User: What surface does this nanobody cover on its target, a DUF7661 domain-containing protein from Nitrospirota?

Target: MSDLKAESLSFDVFGRMMQAKRIDGRWQLFLVGAEGKKRPVPDVSVPPHLSAEELLTFLDDLYHEFASPSHPSVRRC

Starting nanobody: EVQLVESGGGLVQPGGSLRLSCTTSTSISRIFRVGWYRQAPGKQRELVASILRSGRINYADSMKGRFTISRDNARNTVFLEMNNLTTEDTAVYYCNAIRIRPGRRVDDYWGQGTQVTVSS

Structure prediction before any mutation:
Amino acid sequence: MSDLKAESLSFDVFGRMMQAKRIDGRWQLFLVGAEGKKRPVPDVSVPPHLSAEELLTFLDDLYHEFASPSHPSVRRC
Amino acid sequence: EVQLVESGGGLVQPGGSLRLSCTTSTSISRIFRVGWYRQAPGKQRELVASILRSGRINYADSMKGRFTISRDNARNTVFLEMNNLTTEDTAVYYCNAIRIRPGRRVDDYWGQGTQVTVSS
Repeated sequence: MSDLKAESLSFDVFGRMMQAKRIDGRWQLFLVGAEGKKRPVPDVSVPPHLSAEELLTFLDDLYHEFASPSHPSVRRC
Repeated sequence: EVQLVESGGGLVQPGGSLRLSCTTSTSISRIFRVGWYRQAPGKQRELVASILRSGRINYADSMKGRFTISRDNARNTVFLEMNNLTTEDTAVYYCNAIRIRPGRRVDDYWGQGTQVTVSS
């Protein structure tokens, strides 16, 4: 049963659009730029056993230095 | 570097109770998530329960109502209270800690495991 559909989740990370994809049992993060172009985020290791529900809080904690009054928290899109 | 030490495992009869402890070498208040996992022979490691730094708790559906996770910041310890145990709960129980450090560095630590055996 290795042919699971790729799970893909979108987040507004303090004003930056990000996508997390489940690829081969691992989470991979992407920045989503203008016109929807995705760039991998290679310098962050997302623990593979985090659930999709836990990703929201994980990203909020990981990127919290970018919080602002206009973007106080990470949101799921 | 964070070290995790599990304790409290052992042999118990069906219907019995155990309390597992996971003690961390750093302040538990600095750890993003502590989780208890278990692995029975021939099975994949599965989540039992987790607690986030915020205090948010999650339980696997099969453990709901029988197991309780809690945290004692003063003792740098996360507990798993296991009640009404059955033979299907026999497994090695592992503590997992995820720490998010400055510079977006993510560390993922596992303990050595503690054996729980439920046998009549």

Model: It covers a target loop bearing Pro47, His49 and Leu50, and a helical stretch where hydrophobic Phe58 and Leu62 lie among acidic Glu54, Asp61 and Glu65. Numbering runs sequentially along each chain, without an antibody scheme. All structures and binding effects here are predictions, as none of these nanobodies has been made or assayed.

User: The binder's Arg33, in CDR1, rests against target Leu50 and forms a salt bridge with Glu54. Is it correct to say that Arg33→Tyr outperforms the starting design, our first reference?

Model: Yes, it is predicted to bind better, and it becomes the reference. The pose shifts, and Tyr33 lies against target Pro47 and Pro48. Binder Phe32 trades target Thr57 and Asp61 for Pro47, binder Leu52 gains Leu50 and Glu54, and framework Tyr37 leaves His49. Aromatic rings stack well on prolines, which may favor this arrangement.

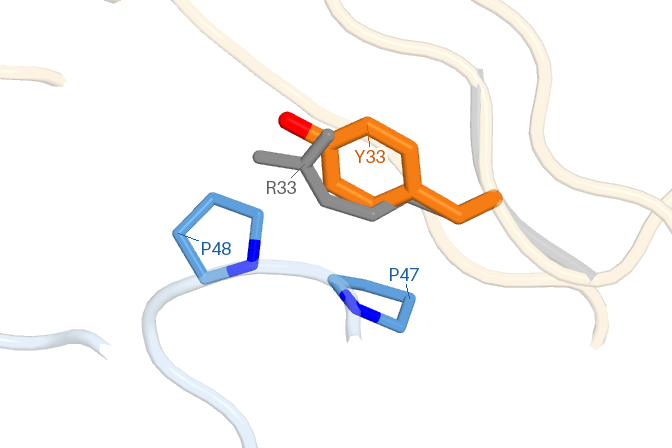
Arg33→Tyr by target Pro47 and Pro48, with the old side chain gray and overlaid on the new pose, the new one orange and target residues blue. These views use one predicted model apiece and draw its polar contacts as dashes; the description keeps to bonds found in a majority of the models.

User: Ile100 in CDR3 contacts target Phe58, Asp61 and Leu62. Does Ile100→Leu hurt or help?

Model: It hurts predicted binding badly. Leucine meets the same residues, so the contacts do not explain the drop. Moving the branch point away from the backbone may change the loop's preferred shape.

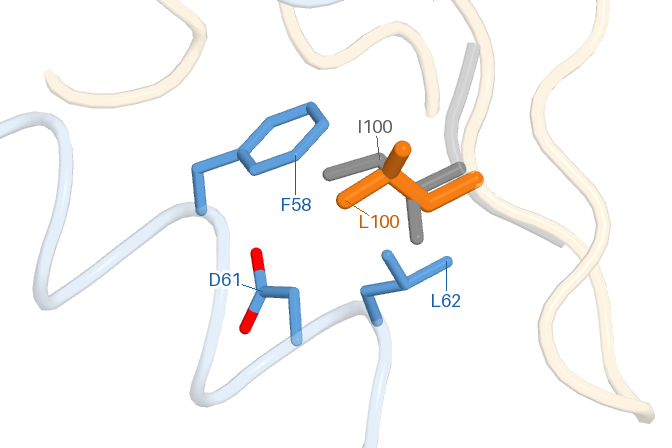
Ile100→Leu beside target Phe58, Asp61 and Leu62.

User: In CDR1, Phe32 touches target Pro47, Leu50 and Phe58, while Tyr33 covers Pro47 and Pro48. True or false: Phe32→Asp/Tyr33→Phe changes binding very little.

Model: False; predicted binding deteriorates sharply, and no reliable pose emerges. Putting a carboxylate on a hydrophobic patch is probably costly, though its effect cannot be separated from the loss of the tyrosine hydroxyl.

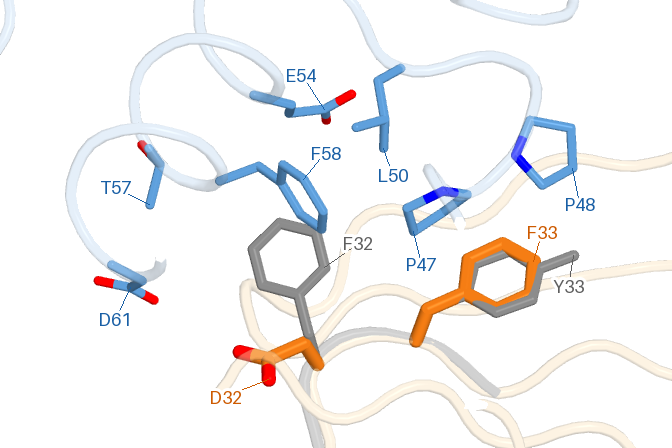
Phe32→Asp/Tyr33→Phe overlaid on the reference pose, near target Pro47, Pro48, Leu50 and Phe58.

User: Ile98 in CDR3 sits against target Ser45 and Pro47. Does Ile98→Leu outperform the reference?

Model: No, it is predicted to underperform by a wide margin. Leu98 keeps only Pro47, while binder Val106 loses target Leu62 and binder Asp108 no longer nestles against Ser45. The altered branching seems to disturb other parts of CDR3.

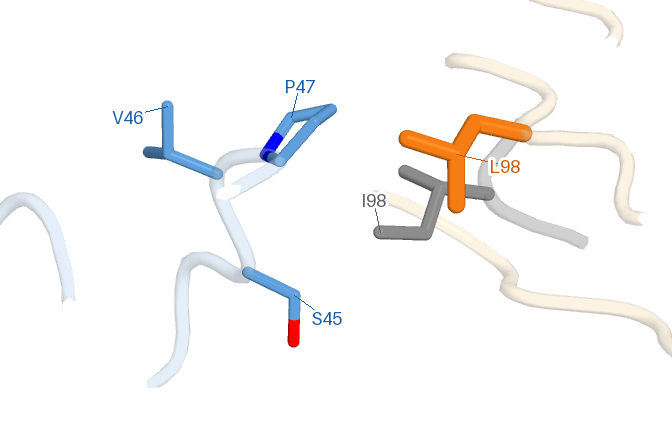
Ile98→Leu with target Ser45, Val46 and Pro47.

User: At that same contact with target Ser45 and Pro47, say whether Ile98→Thr hurts or helps.

Model: It greatly hurts modelled binding. Thr98 reaches Pro47 but not Ser45, and binder Asp108 loses both its hydrogen bond and its packing with that serine. Threonine branches like isoleucine, but may be too small and polar to support this edge.

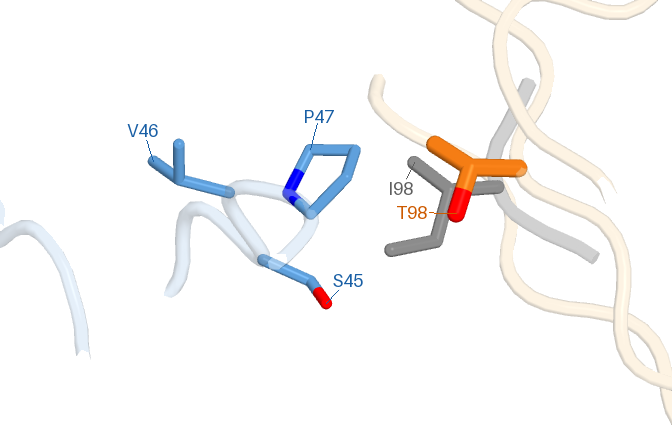
Ile98→Thr with target Ser45, Val46 and Pro47.

User: True or false: Ile98→Tyr, again replacing the side chain on target Ser45 and Pro47, makes little difference.

Model: True; predicted binding is about level, so the reference keeps Ile98. The ring spans target Ser45 through Pro48, and binder Phe32 gains Thr57. However, binder Tyr33 loses Pro48, binder Leu52 loses Leu50, and binder Asp108 gives up its hydrogen bond to Ser45. The gains and losses plausibly cancel.

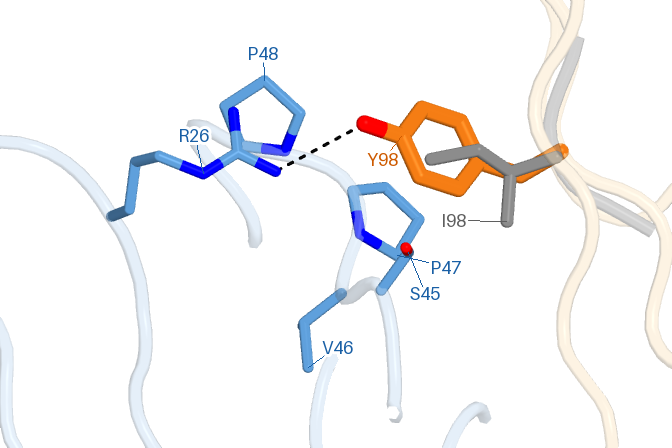
Ile98→Tyr with target Arg26 and Ser45 through Pro48.

User: Gly103 in CDR3 only grazes target Glu65. Would Gly103→Asn outperform the reference?

Model: No, it underperforms in the prediction. Asn103 finds no lasting contact with the target, so it may alter the loop's conformation while offering nothing in return.

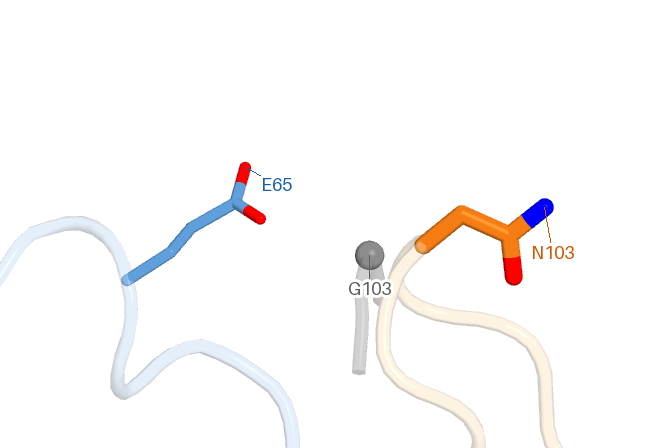
Gly103→Asn near target Glu65.

User: Binder Phe32 lies on target Pro47, Leu50 and Phe58. Does Phe32→Lys help or hurt?

Model: It severely hurts predicted binding, and the mutant cannot be placed with confidence. Although the target has acidic residues nearby, this spot is hydrophobic, and a flexible, charged chain is probably a poor substitute for the ring.

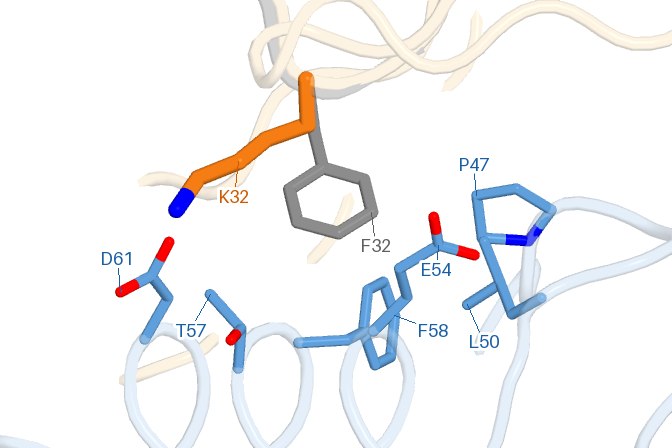
Phe32→Lys overlaid on the reference pose, near target Pro47, Leu50, Glu54 and Phe58.

User: Binder Ile100 meets target Phe58, Asp61 and Leu62, and binder Gly103 brushes Glu65. True or false: Ile100→Pro/Gly103→Val leaves binding much the same.

Model: False; predicted binding improves, and this mutant becomes the reference. Pro100 keeps isoleucine's partners, and Val103 just skims target Leu62 and Glu65. Between them, binder Pro102 now rests on target His64 and forms a backbone-to-backbone hydrogen bond with Glu65. Binder Phe32 gains Thr57, while binder Ile98 and Arg104 lose their packing on Ser45 and Leu62, respectively. Proline and valine both restrict the backbone and may hold CDR3 in a shape that fits the helix, but neither can be credited alone.

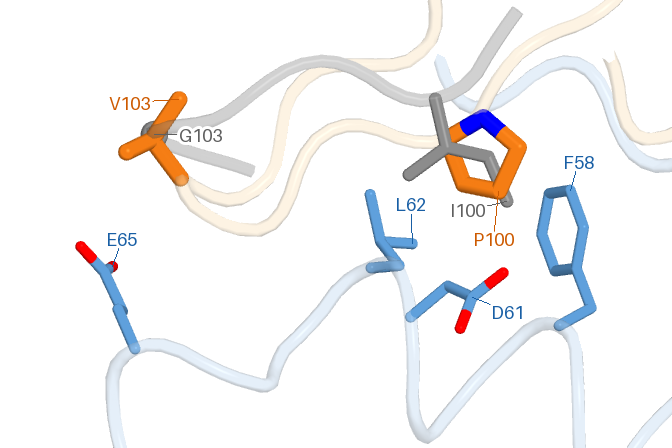
Ile100→Pro/Gly103→Val along target Phe58, Asp61, Leu62 and Glu65.

User: Binder Phe32 now touches target Pro47, Leu50, Thr57 and Phe58. Arg104 in CDR3 has a backbone hydrogen bond with target Leu62, leans on Tyr63 and Phe66, and forms a salt bridge with Glu65. Does Phe32→Leu/Arg104→Glu outperform the reference?

Model: No, its computed binding is far poorer, with no dependable pose. Leucine offers less surface than phenylalanine, and glutamate would face target Glu65 with a like charge. Either or both could be responsible.

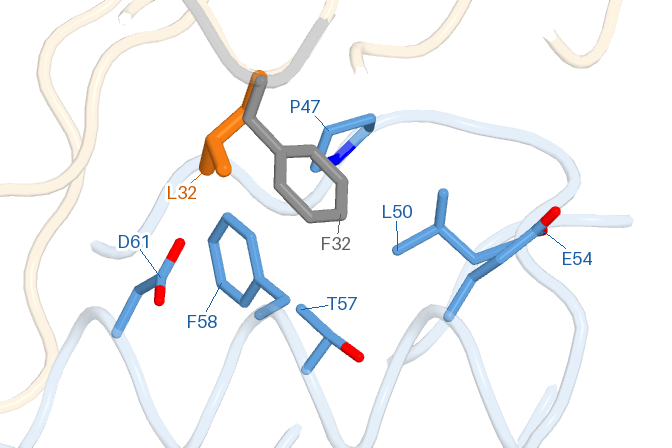
Phe32→Leu overlaid on the reference pose, near target Pro47, Leu50, Thr57 and Phe58.

User: Binder Pro100 sits on target Phe58, Asp61 and Leu62. Say whether Pro100→Asn hurts or helps.

Model: It is predicted to hurt a great deal. Asn100 still touches Phe58 and Leu62 and adds a hydrogen bond to the Phe58 backbone, but binder Pro102 loses target His64 and Glu65. This suggests that Pro100 helps position the residues that follow it.

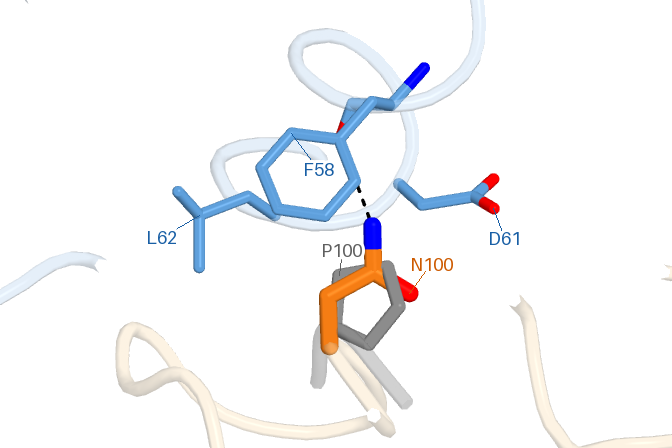
Pro100→Asn beside target Phe58, Asp61 and Leu62.

User: Pro102 in CDR3 contacts target His64 and the backbone of Glu65. True or false: Pro102→Asp has little effect.

Model: False; modelled binding falls steeply. Asp102 makes only glancing contact with target Leu62 and Glu65, and the backbone bond is gone. Both a looser loop and repulsion from Glu65 are plausible causes.

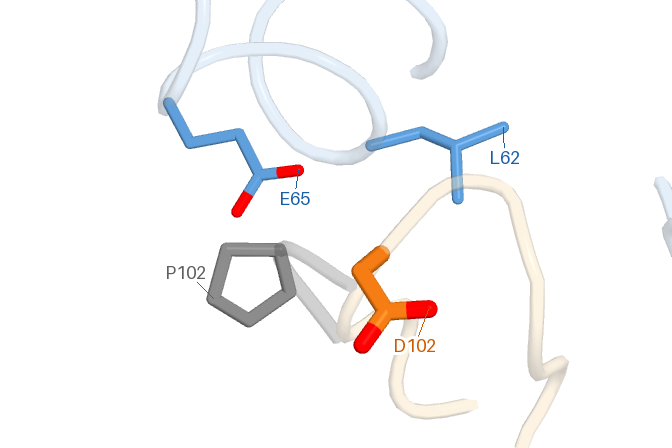
Pro102→Asp near target Leu62 and Glu65, with the reference overlaid on the new pose.

User: Binder Phe32 covers target Pro47, Leu50, Thr57 and Phe58, whereas Arg105 in CDR3 hardly reaches Leu62. Is Phe32→Tyr/Arg105→Ile better than the reference?

Model: No, it is expected to bind much worse, and its placement is uncertain. The added hydroxyl may fit poorly in the hydrophobic patch, or losing arginine may weaken attraction to the acidic surface. This pair cannot distinguish the two.

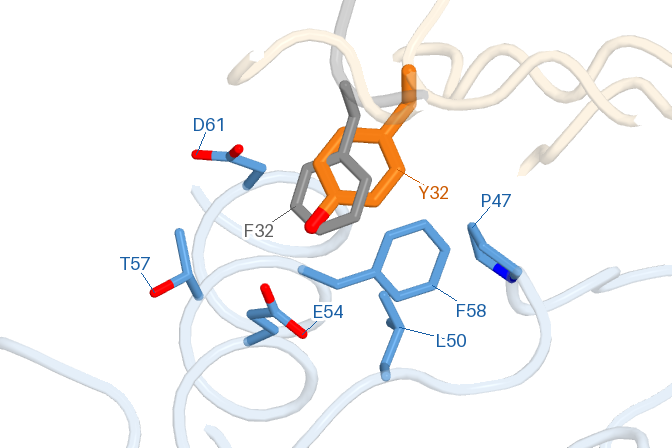
Phe32→Tyr with target Pro47, Leu50, Thr57 and Phe58.

User: Binder Val103 lightly touches target Leu62 and Glu65. Does Val103→Leu hurt or help?

Model: It hurts predicted binding. The Leu103 backbone forms a hydrogen bond to target Glu65, but binder Pro102 loses His64 and Glu65, and binder Arg104 loses Phe66. Position 103 seems to matter more for loop shape than for its own contacts.

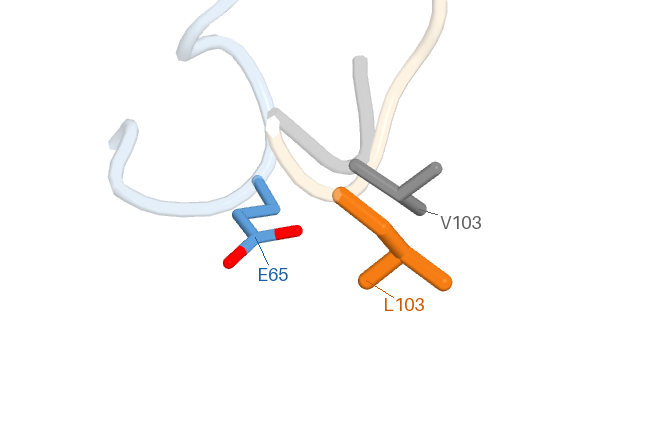
Val103→Leu near target Glu65.

User: Binder Tyr33 lies against target Pro47 and Pro48. True or false: restoring the original residue with Tyr33→Arg changes little.

Model: False; computed binding deteriorates greatly, leaving no trustworthy pose. This supports the value of a ring against the target's prolines, even with CDR3 altered.

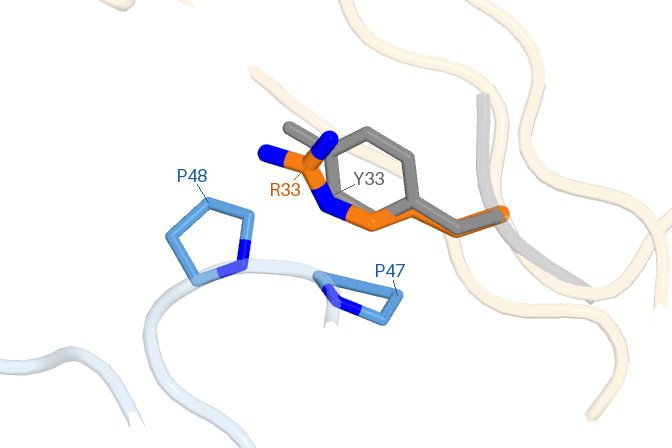
Tyr33→Arg overlaid on the reference pose, by target Pro47 and Pro48.

User: Arg56 in CDR2 forms a hydrogen bond to the backbone of target His49 and a salt bridge with Glu54. Binder Pro100 contacts Phe58, Asp61 and Leu62. Does Arg56→Thr/Pro100→Ile outperform the reference?

Model: No, it is predicted to fall far short. Thr56 scarcely reaches Glu54. Ile100 keeps proline's partners, yet binder Pro102 loses target His64 and Glu65. Binder Phe32 also loses Leu50, while binder Leu47 picks up His49. The missing salt bridge and a less constrained CDR3 may both contribute.

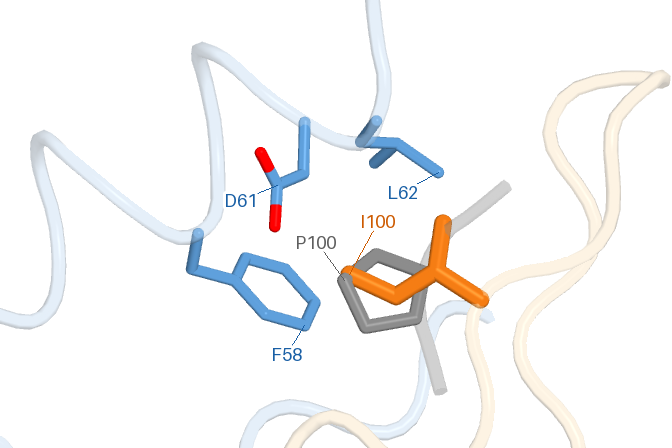
Pro100→Ile beside target Phe58, Asp61 and Leu62.

User: Binder Phe32 and Pro100 share target Phe58, the former also touching Pro47, Leu50 and Thr57, the latter Asp61 and Leu62. Does Phe32→Leu/Pro100→Gly help or hurt?

Model: It hurts heavily in the prediction, and no convincing pose is found. Both substitutions remove hydrophobic surface, and glycine probably loosens the loop, but their separate effects are unknown.

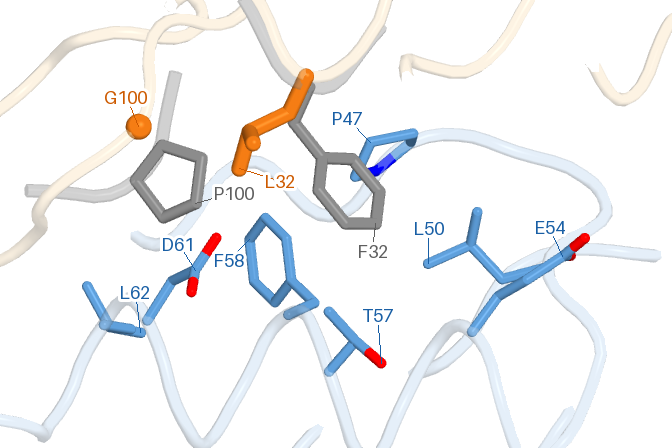
Phe32→Leu/Pro100→Gly overlaid on the reference pose, near target Pro47, Leu50, Phe58 and Leu62.

User: Which design is best overall?

Model: The one carrying Arg33→Tyr/Ile100→Pro/Gly103→Val. It is predicted to bind far better than the starting nanobody, with a confidently modelled interface.

Final nanobody: EVQLVESGGGLVQPGGSLRLSCTTSTSISRIFYVGWYRQAPGKQRELVASILRSGRINYADSMKGRFTISRDNARNTVFLEMNNLTTEDTAVYYCNAIRPRPVRRVDDYWGQGTQVTVSS

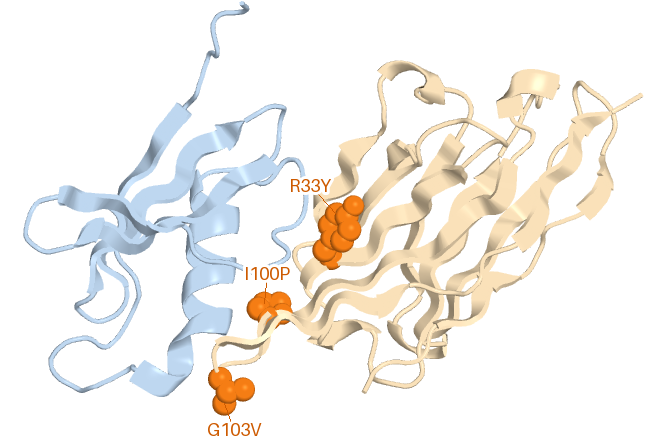
The final complex, with the target pale blue, the binder pale orange and the side chains from Arg33→Tyr/Ile100→Pro/Gly103→Val as orange spheres.

User: What does this target want from a binder?

Model: The predictions favor aromatic rings in CDR1, with Phe32 on the target's Pro47, Leu50 and Phe58 patch and Tyr33 against Pro47 and Pro48. In CDR3 they favor a constrained loop, with Pro100 on target Phe58 and Leu62, Pro102 at His64 and Glu65, and valine at binder position 103. At binder position 98, isoleucine or tyrosine serves much better than leucine or threonine.

Around this core, binder Arg53, Arg56 and Arg104 pair with target Asp61, Glu54 and Glu65, respectively, and binder Asp108 forms a hydrogen bond to Ser45, though no mutant isolates these contributions.

The predictions argue against replacing the binder's Phe32, placing acidic side chains near target Glu65, or giving up either CDR3 proline. They also disfavor gaining a local hydrogen bond at the expense of neighboring contacts along the loop.